# Tuning a nanobody against an EthD domain protein

The target is an EthD domain-containing protein from the fungal order Mycosphaerellales, and the sequence used here may be just one of its domains. The binding site spans helices, strands and the loops beside them.

Target sequence: MASSSSEGAYVTVSYPRTSTLEFNTDYYVNNHLAIVDKHWRQFGLKGWTVVHFPEGDASGQHTQAILHFDNVQQFEKAMAANIPEVMEDLKNYSNELPVRWYGKVLGRSG

The binder is a 125-residue nanobody, which starts as: QLQLQESGPGLVKPSETLSLTCTVSGGSVSSVSYYWGWIRQPPGKGLEWIGHITYRGRAYYNPSLENRVTISVDTSKNQFSLKLSSVTAADTAVYYCARDPGAHLPDGSVLIDYRGQGTLVTVSS

Here is the predicted structure of the unmutated complex.
């Protein structure tokens, strides 16, 4: 294995499909992620992908974002910065908080 | 500047309920982007996540404690609280209130971005 910790980190940001969820997917993809991109580029954010899960899906998720950072430490710094424009924007698209999992990339095929 | 301060009795009798309050200043528990919660450190041991709650009142607990723990939030007082029932000597620890953004590490812990100074709670035998 030639890959090192410099291959980056992936962060999964998940919004659960609850009976009361109100989620503005268009705002999230077009507005929120642009705000995240703007403010977290300085912390090594390289890109993101957003997936929507249809109603009735077995995963129990509504929307999931996958963020790619230079490394775990950079993501942790991004969160620790507590940038208001990023953090407070949740109120504009979701009435549920996300749960995030993150880890070091050990390898990729792409 | 956000600050969290624990308050409550430092001594609790076995079988009774441990009750702590966290007062938030320099910020609001009504912040939509954060969880408010409790961690503890028993003597000579590592930190253990107890649970956390959103400002809307949705709580999540460590499965090992969920039968005995209640976390609640009072947005009008800018406070949140911990009740841990049926305590034993094993519940003696330093208790910290904390804020976290809902980021789970692979080992099951959460990323804490602010925490209080901690308060020792001793369960007397």
């Amino acid at each position: 294995m030639a890959s090192s910790s410099s291959e980056g980190a992936y962060v999964t940001v998940s919004y659960p499909r609850t009976s009361t969820l109100e989620f503005n997917t268009d705002y999230y993809v077009n507005n929120h992620l642009a705000i995240v991109d703007k403010h977290w580029r300085q912390f090594g954010l390289k890109g993101w992908t957003v997936v929507h899960f249809p109603e009735g899906d077995a995963s129990g998720q509504h929307t999931q974002a996958i963020l790619h950072f230079d490394n775990v430490q950079q993501f942790e710094k991004a969160m620790a910065a507590n940038i208001p424009e990023v953090m407070e924007d949740l109120k504009n698209y979701s009435n549920e908080l996300p749960v995030r999992w993150y880890g070091k990339v050990l390898g990729r095929s792409g | 500047q956000l600050q969290l301060q624990e308050s409550g009795p430092g001594l609790v009798k076995p079988s009774e309920t441990l009750s702590l309050t966290c007062t938030v200043s320099g910020g609001s528990v009504s912040s939509v982007s954060y969880y408010w919660g409790w961690i503890r450190q028993p003597p000579g041991k590592g930190l253990e996540w107890i649970g956390h709650i959103t400002y809307r009142g949705r709580a999540y607990y460590n499965p090992s404690l969920e039968n005995r723990v209640t976390i609640s939030v009072d947005t009008s007082k800018n406070q949140f609280s911990l009740k841990l029932s049926s305590v034993t000597a094993a519940d003696t620890a330093v208790y910290y209130c904390a804020r976290d953004p809902g980021a789970h590490l692979p080992d099951g812990s959460v990323l804490i971005d602010y925490r209080g100074q901690g308060t020792l709670v001793t369960v007397s035998s």

Numbering runs sequentially along each chain, with no antibody scheme. Every structure and change in binding here is computed, not measured.

At the outset, the binder's CDR3 loop lies along the target strand from V99 to Y102 and reaches M79 on a helix. CDR1 meets target N82, M87 and L90, and shares target L97 with CDR2. Each round mutates the best design so far.

## Round 1: G102D/A103W

G102D/A103W likely disfavors complex formation by a wide margin, so the starting design stays. In CDR3, G102 makes a backbone-to-backbone hydrogen bond with target R100, while A103 rests against target R100 and Y102. The mutant has no reliable bound structure. Two small residues become much larger ones, so crowding against the strand is plausible, though either could be responsible.

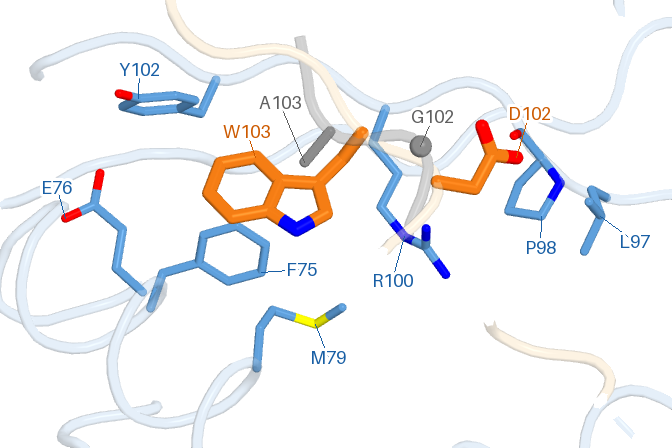
G102D and A103W near target F75, M79, R100 and Y102, with old side chains in gray, new ones in orange and target residues in blue. Each close-up shows one of several predicted models, with close polar atoms joined by dashes; some don't hold up in repeat predictions, and the text doesn't count them.

## Round 2: T54I/P101Q

With T54I/P101Q, binding is expected to decrease, and the pair is dropped. T54 in CDR2 touches target L97. P101 in CDR3 leans on target M79 and hydrogen bonds through its backbone to target R100. The variant cannot be placed with confidence. Losing proline's rigid ring may loosen CDR3, or isoleucine may be too bulky for its spot.

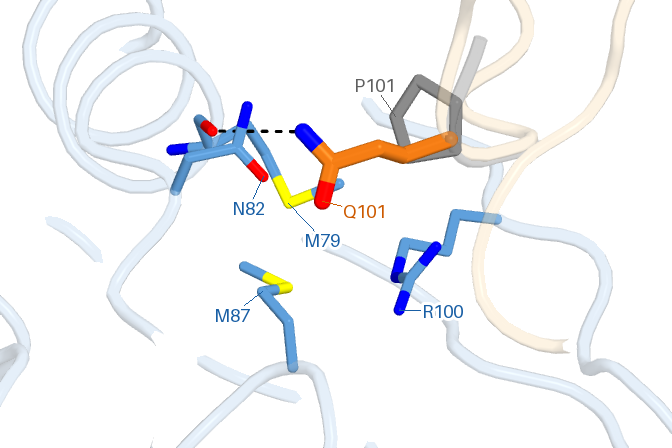
P101Q beside target M79, N82, M87 and R100.

## Round 3: H104F

Predicted binding after H104F is stronger, making this the best design so far. Both side chains at this CDR3 position lie against target V99 and W101, and the backbone hydrogen bond to target R100 remains. Since the partners are unchanged, the gain probably comes from chemistry: a nonpolar phenyl ring suits valine and tryptophan better than histidine's polar ring does.

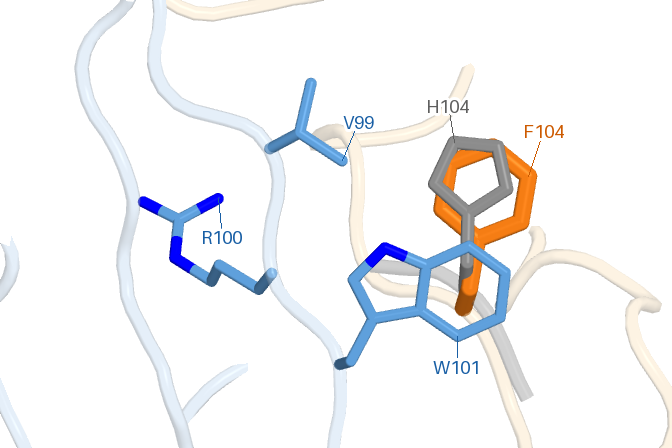
H104F beside target V99, R100 and W101.

## Round 4: A59T/F104H/D107S

Predicted affinity for A59T/F104H/D107S goes down sharply, and the H104F design stays. Neither A59 in CDR2 nor D107 in CDR3 has a steady target contact, while F104H undoes the gain at target V99 and W101. No convincing complex emerges. The starting design has histidine here too, so the other mutations may add to the damage in ways the contacts do not explain.

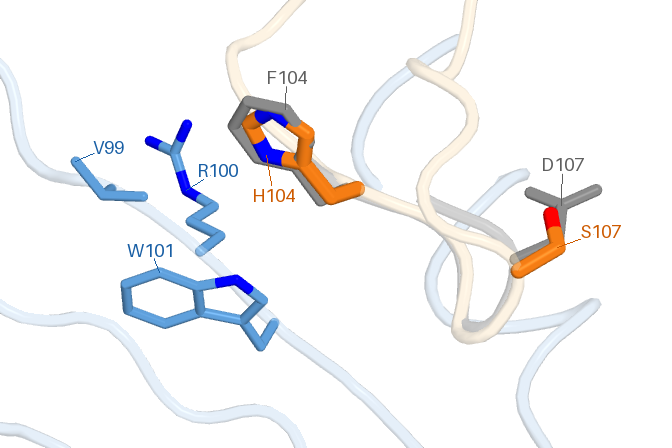
F104H and D107S with target V99, R100 and W101.

## Round 5: A103V

A103V is predicted to have essentially no effect, and is not kept. In the best design so far, this CDR3 alanine touches target F75, R100 and Y102. Valine holds those contacts and adds target M79, but binder L111 loses target E76. There seems to be room for a slightly larger nonpolar group, with gain and loss perhaps cancelling.

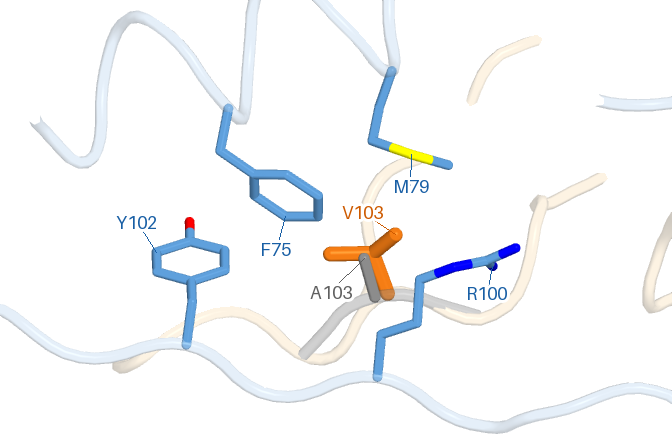
A103V among target F75, M79, R100 and Y102.

## Round 6: Y34F/R56K/P106K

Y34F/R56K/P106K is predicted to perform far worse than the best design so far. Y34 in CDR1 hydrogen bonds to target N82 and touches M87, R56 in CDR2 bonds to the backbone of target N95, and P106 in CDR3 sits against target Y102. The mutations remove a hydroxyl, swap out a guanidinium group and replace a rigid ring with a flexible, charged chain. With no dependable model of the complex, their costs cannot be separated.

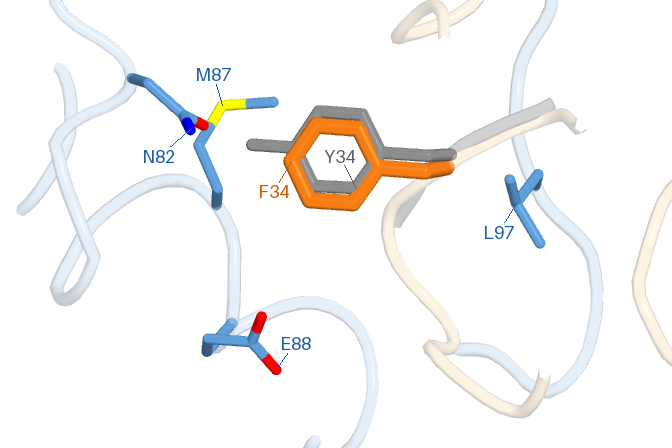
Y34F near target N82, M87, E88 and L97.

## Round 7: R56N/F104E

R56N/F104E likely disfavors complex formation strongly, and is discarded. The binder finds no well-defined position. Asparagine may be too short to replace R56's bond to the target N95 backbone. Glutamate at 104 would put a charge against target V99 and W101, where shedding water is probably costly.

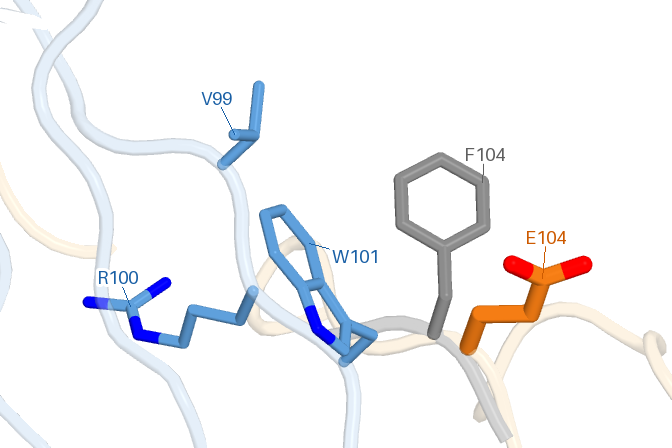
F104E beside target V99, R100 and W101.

## Round 8: A103S

With A103S, binding is expected to fall below that of the best design so far. Serine still touches target R100 but gives up alanine's contacts with F75 and Y102. Elsewhere, binder R56 settles against target N95 and binder L111 loses target E76. Since the larger valine is tolerated, the likely problem is a polar hydroxyl among aromatic rings.

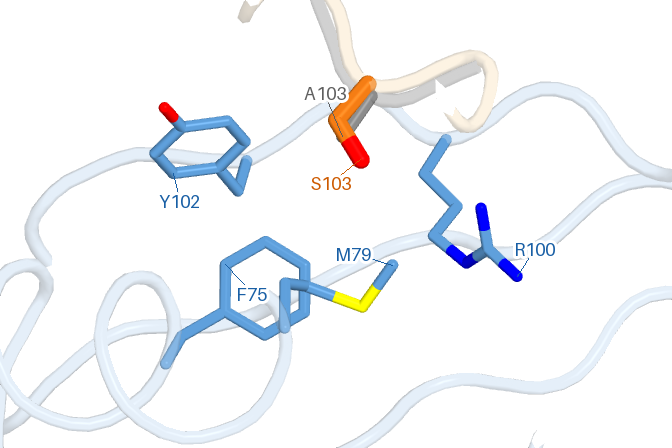
A103S among target F75, M79, R100 and Y102.

## Round 9: R99K/F104I/L105I

Modelled binding after R99K/F104I/L105I is weaker, so these CDR3 mutations are dropped. The contacts hardly change. Binder I104 keeps target V99, W101 and the R100 backbone bond, binder I105 keeps target Y102, and K99 loses only a glancing touch on target N82. Isoleucine may cover the tryptophan less well than a flat ring does, but this round does not isolate that effect.

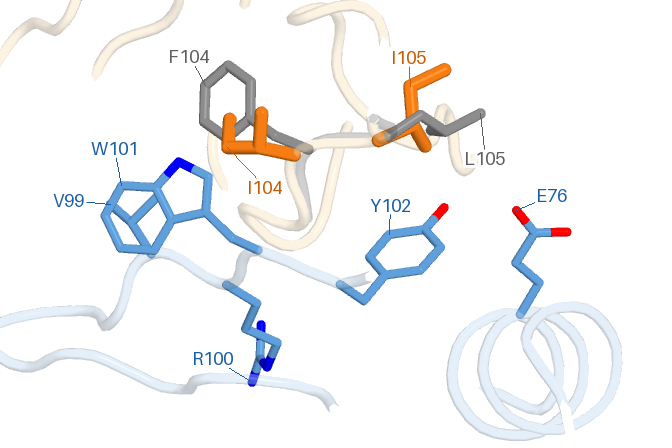
F104I and L105I along target V99, R100, W101 and Y102.

## Round 10: A103W/L105T

A103W/L105T is computed to be highly unfavorable, and is not kept. Beforehand, binder A103 fits among target F75, R100 and Y102, with L105 also against Y102. Afterward, there is no trustworthy bound arrangement. Both variants with tryptophan at 103 have ended this way, which suggests it is too large, although each carries another mutation.

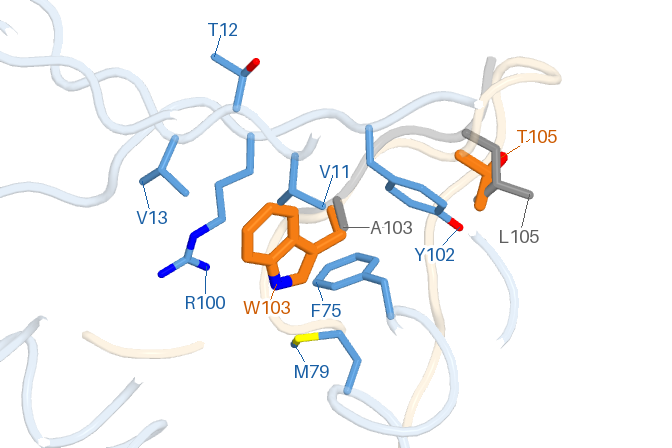
A103W and L105T near target F75, M79, R100 and Y102.

## Round 11: Y60H/A103V/L105N

Y60H/A103V/L105N is predicted to perform far better, and becomes the best design so far. In CDR3, N105 replaces leucine's nonpolar contact with a hydrogen bond to target Y102, and V103 again adds target M79. In CDR2, H60 grazes target V99, where tyrosine had no steady contact.

Elsewhere, binder V32 gains target K91 and binder R58 gains target P16, while S33 and L111 stop packing against target M87 and E76, respectively. A103V alone was neutral, so the improvement presumably needs at least one of its companions. The new hydrogen bond is an appealing explanation, but it is not tested alone.

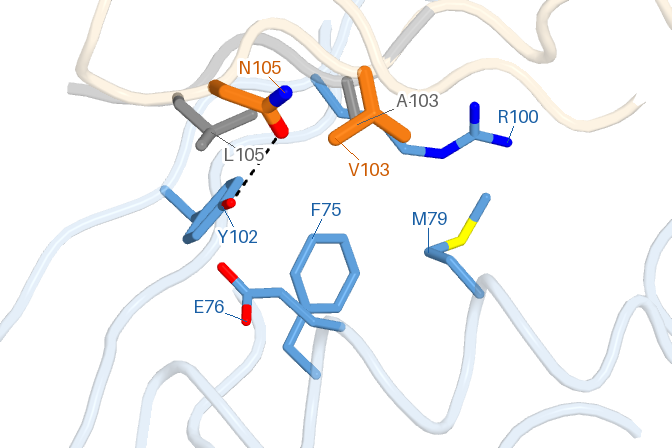
A103V and L105N near target F75, E76, M79, R100 and Y102.

## Round 12: R58Y/P106M

R58Y/P106M is expected to perform far worse, leaving the round 11 design in place. R58 in CDR2 touches target P16, forms a salt bridge with E96 and hydrogen bonds to the L97 backbone. Tyrosine keeps only P16, and binder Y35 also loses its bond to the target P98 backbone. In CDR3, M106 retains target Y102 and adds target G103. The lost polar contacts look like the main cost, though removing proline may matter too.

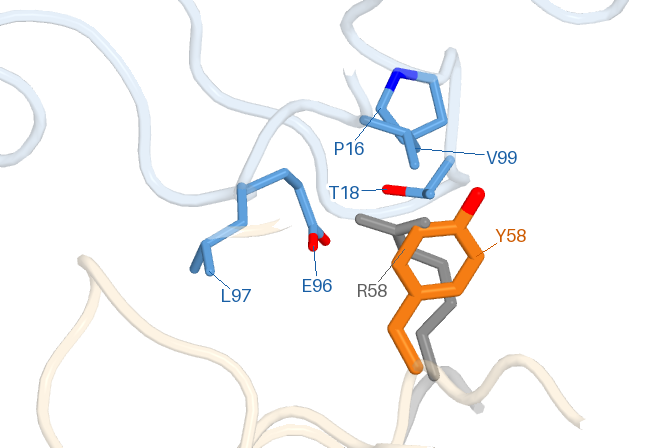
R58Y near target P16, T18, E96, L97 and V99.

## Round 13: Y35P

Y35P likely disfavors complex formation severely, and is rejected. This CDR1 tyrosine lies against target L97 and hydrogen bonds to the P98 backbone. With proline, no credible docking remains. Proline lacks tyrosine's reach and hydroxyl, and it may also distort the nanobody's own backbone.

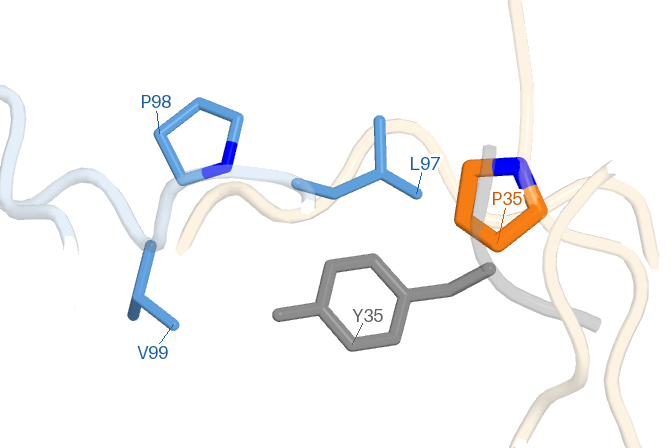
Y35P beside target L97, P98 and V99.

## Round 14: Y35P/P101S/P106V

With Y35P/P101S/P106V, binding is expected to drop steeply relative to the best design so far. Again the complex is poorly defined. The CDR3 prolines that touch target M79 and Y102 are gone, but Y35P alone produces a similar result, so we learn little about them.

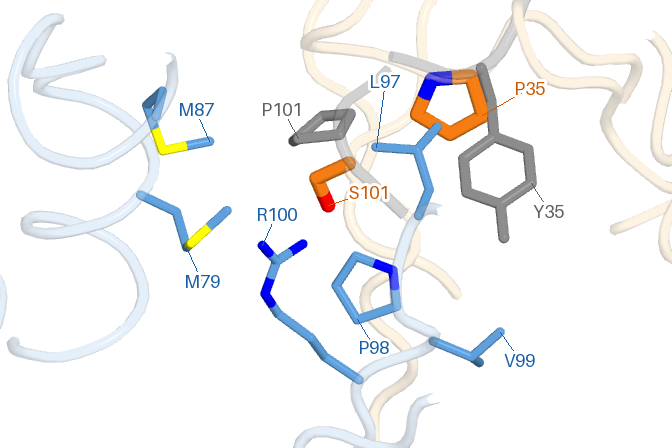
Y35P and P101S near target M79, L97, P98 and R100.

## Round 15: S33L/I112V

Predicted binding after S33L/I112V is stronger, and both mutations are carried forward. In CDR1, S33 hydrogen bonds to the target M87 backbone, whereas leucine lies against E88 and K91 on the target helix, probably using the nonpolar stems of those charged side chains. Binder Y35 gains target V99, and binder Y34 loses its bond to target N82. Position 112 in CDR3 has no steady contact either way, which points toward S33L without excluding an indirect effect of I112V.

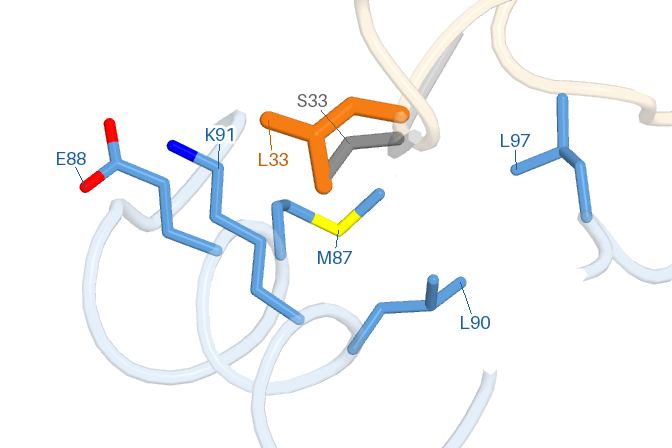
S33L near target M87, E88, L90 and K91.

## Round 16: P101D

Predicted affinity for P101D goes down, so proline stays. Aspartate keeps the contact with target M79 and the backbone bond to target R100, but binder L111 loses M79. A carboxylate is probably a poor neighbor for methionine, even with an arginine nearby, and proline may help hold CDR3 in shape.

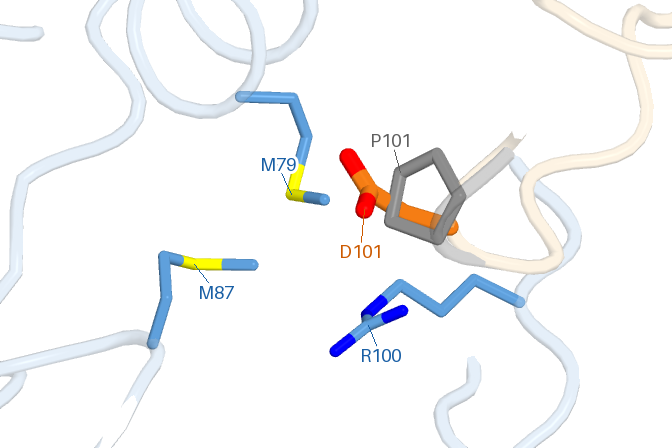
P101D beside target M79, M87 and R100.

## Round 17: V32S/Y35W/P106V

V32S/Y35W/P106V is modelled as unfavorable, and is dropped. In CDR1, V32 rests on target L90 and N95, while serine only brushes L90 and L97. Binder W35 keeps target L97 but loses V99 and tyrosine's bonds to the L97 and P98 backbone. Binder L33 shifts from target K91 to L90, and binder L111 leaves target M79.

There are gains too. V106 trades proline's packing on target Y102 for a backbone bond to it and a contact with target G103. Binder F104 also bonds to the Y102 backbone, and binder Y34 regains target N82. These new hydrogen bonds apparently cannot make up for the losses.

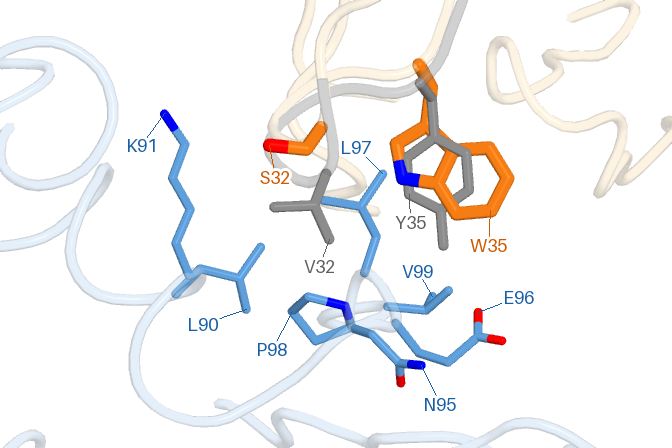
V32S and Y35W near target L90, N95, L97, P98 and V99.

## Round 18: L33F/P101D/N105L

L33F/P101D/N105L is predicted to perform worse than the best design so far. Binder F33 keeps target E88 and exchanges K91 for M87 and L90, while binder V32 loses L90. D101 keeps proline's contacts, but binder L111 again loses target M79. L105 trades the hydrogen bond to target Y102 for nonpolar contact. P101D is unfavorable alone, so the other two mutations cannot be judged separately.

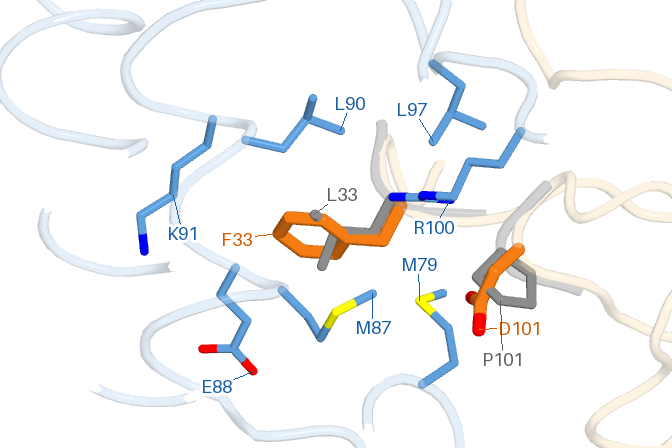
L33F and P101D near target M79, M87, E88, L90, K91 and R100.

## The resulting design

The best design overall comes from round 15: QLQLQESGPGLVKPSETLSLTCTVSGGSVSSVLYYWGWIRQPPGKGLEWIGHITYRGRAHYNPSLENRVTISVDTSKNQFSLKLSSVTAADTAVYYCARDPGVFNPDGSVLVDYRGQGTLVTVSS

It carries S33L/Y60H/A103V/H104F/L105N/I112V. Its interface is confidently modelled, and it is predicted to bind far better than the starting nanobody.

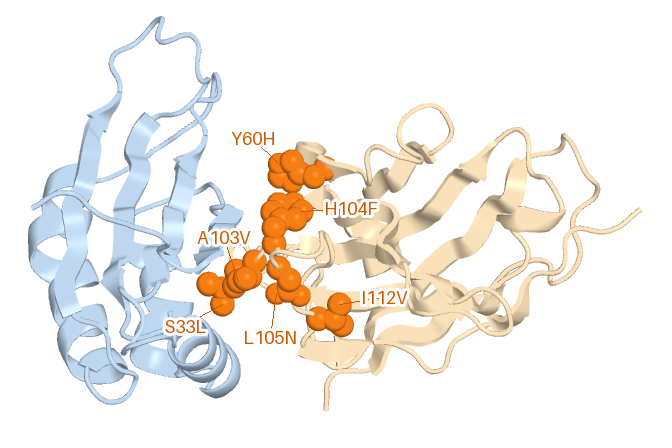
The whole final complex, with the target in pale blue, the binder in pale orange and side chains that differ from the start as orange spheres.

## What this target wants

The predictions favor a CDR3 whose backbone hydrogen bonds to target R100 through binder P101, G102 and F104. Proline is preferred to aspartate at 101, beside target M79. Position 103 suits a small nonpolar residue, alanine or valine, and phenylalanine is the best of those tried at 104, against target V99 and W101. Binder N105 and P106 engage target Y102 in the best design, though neither is tested alone.

In CDR1, the predictions favor Y35 against the target's L97 to V99 stretch, with nonpolar V32 and L33 facing the helix. In CDR2, they favor keeping R56 and R58 near the target's N95 to L97 loop. Apart from Y35, these preferences rest on combined mutations.

The clearest things to avoid are proline at binder position 35, aspartate at 101 and serine at 103, each of which lowers predicted binding alone. Combined mutations also warn against enlarging G102, placing tryptophan at 103, putting a negative charge at 104 or giving up the polar contacts of R58.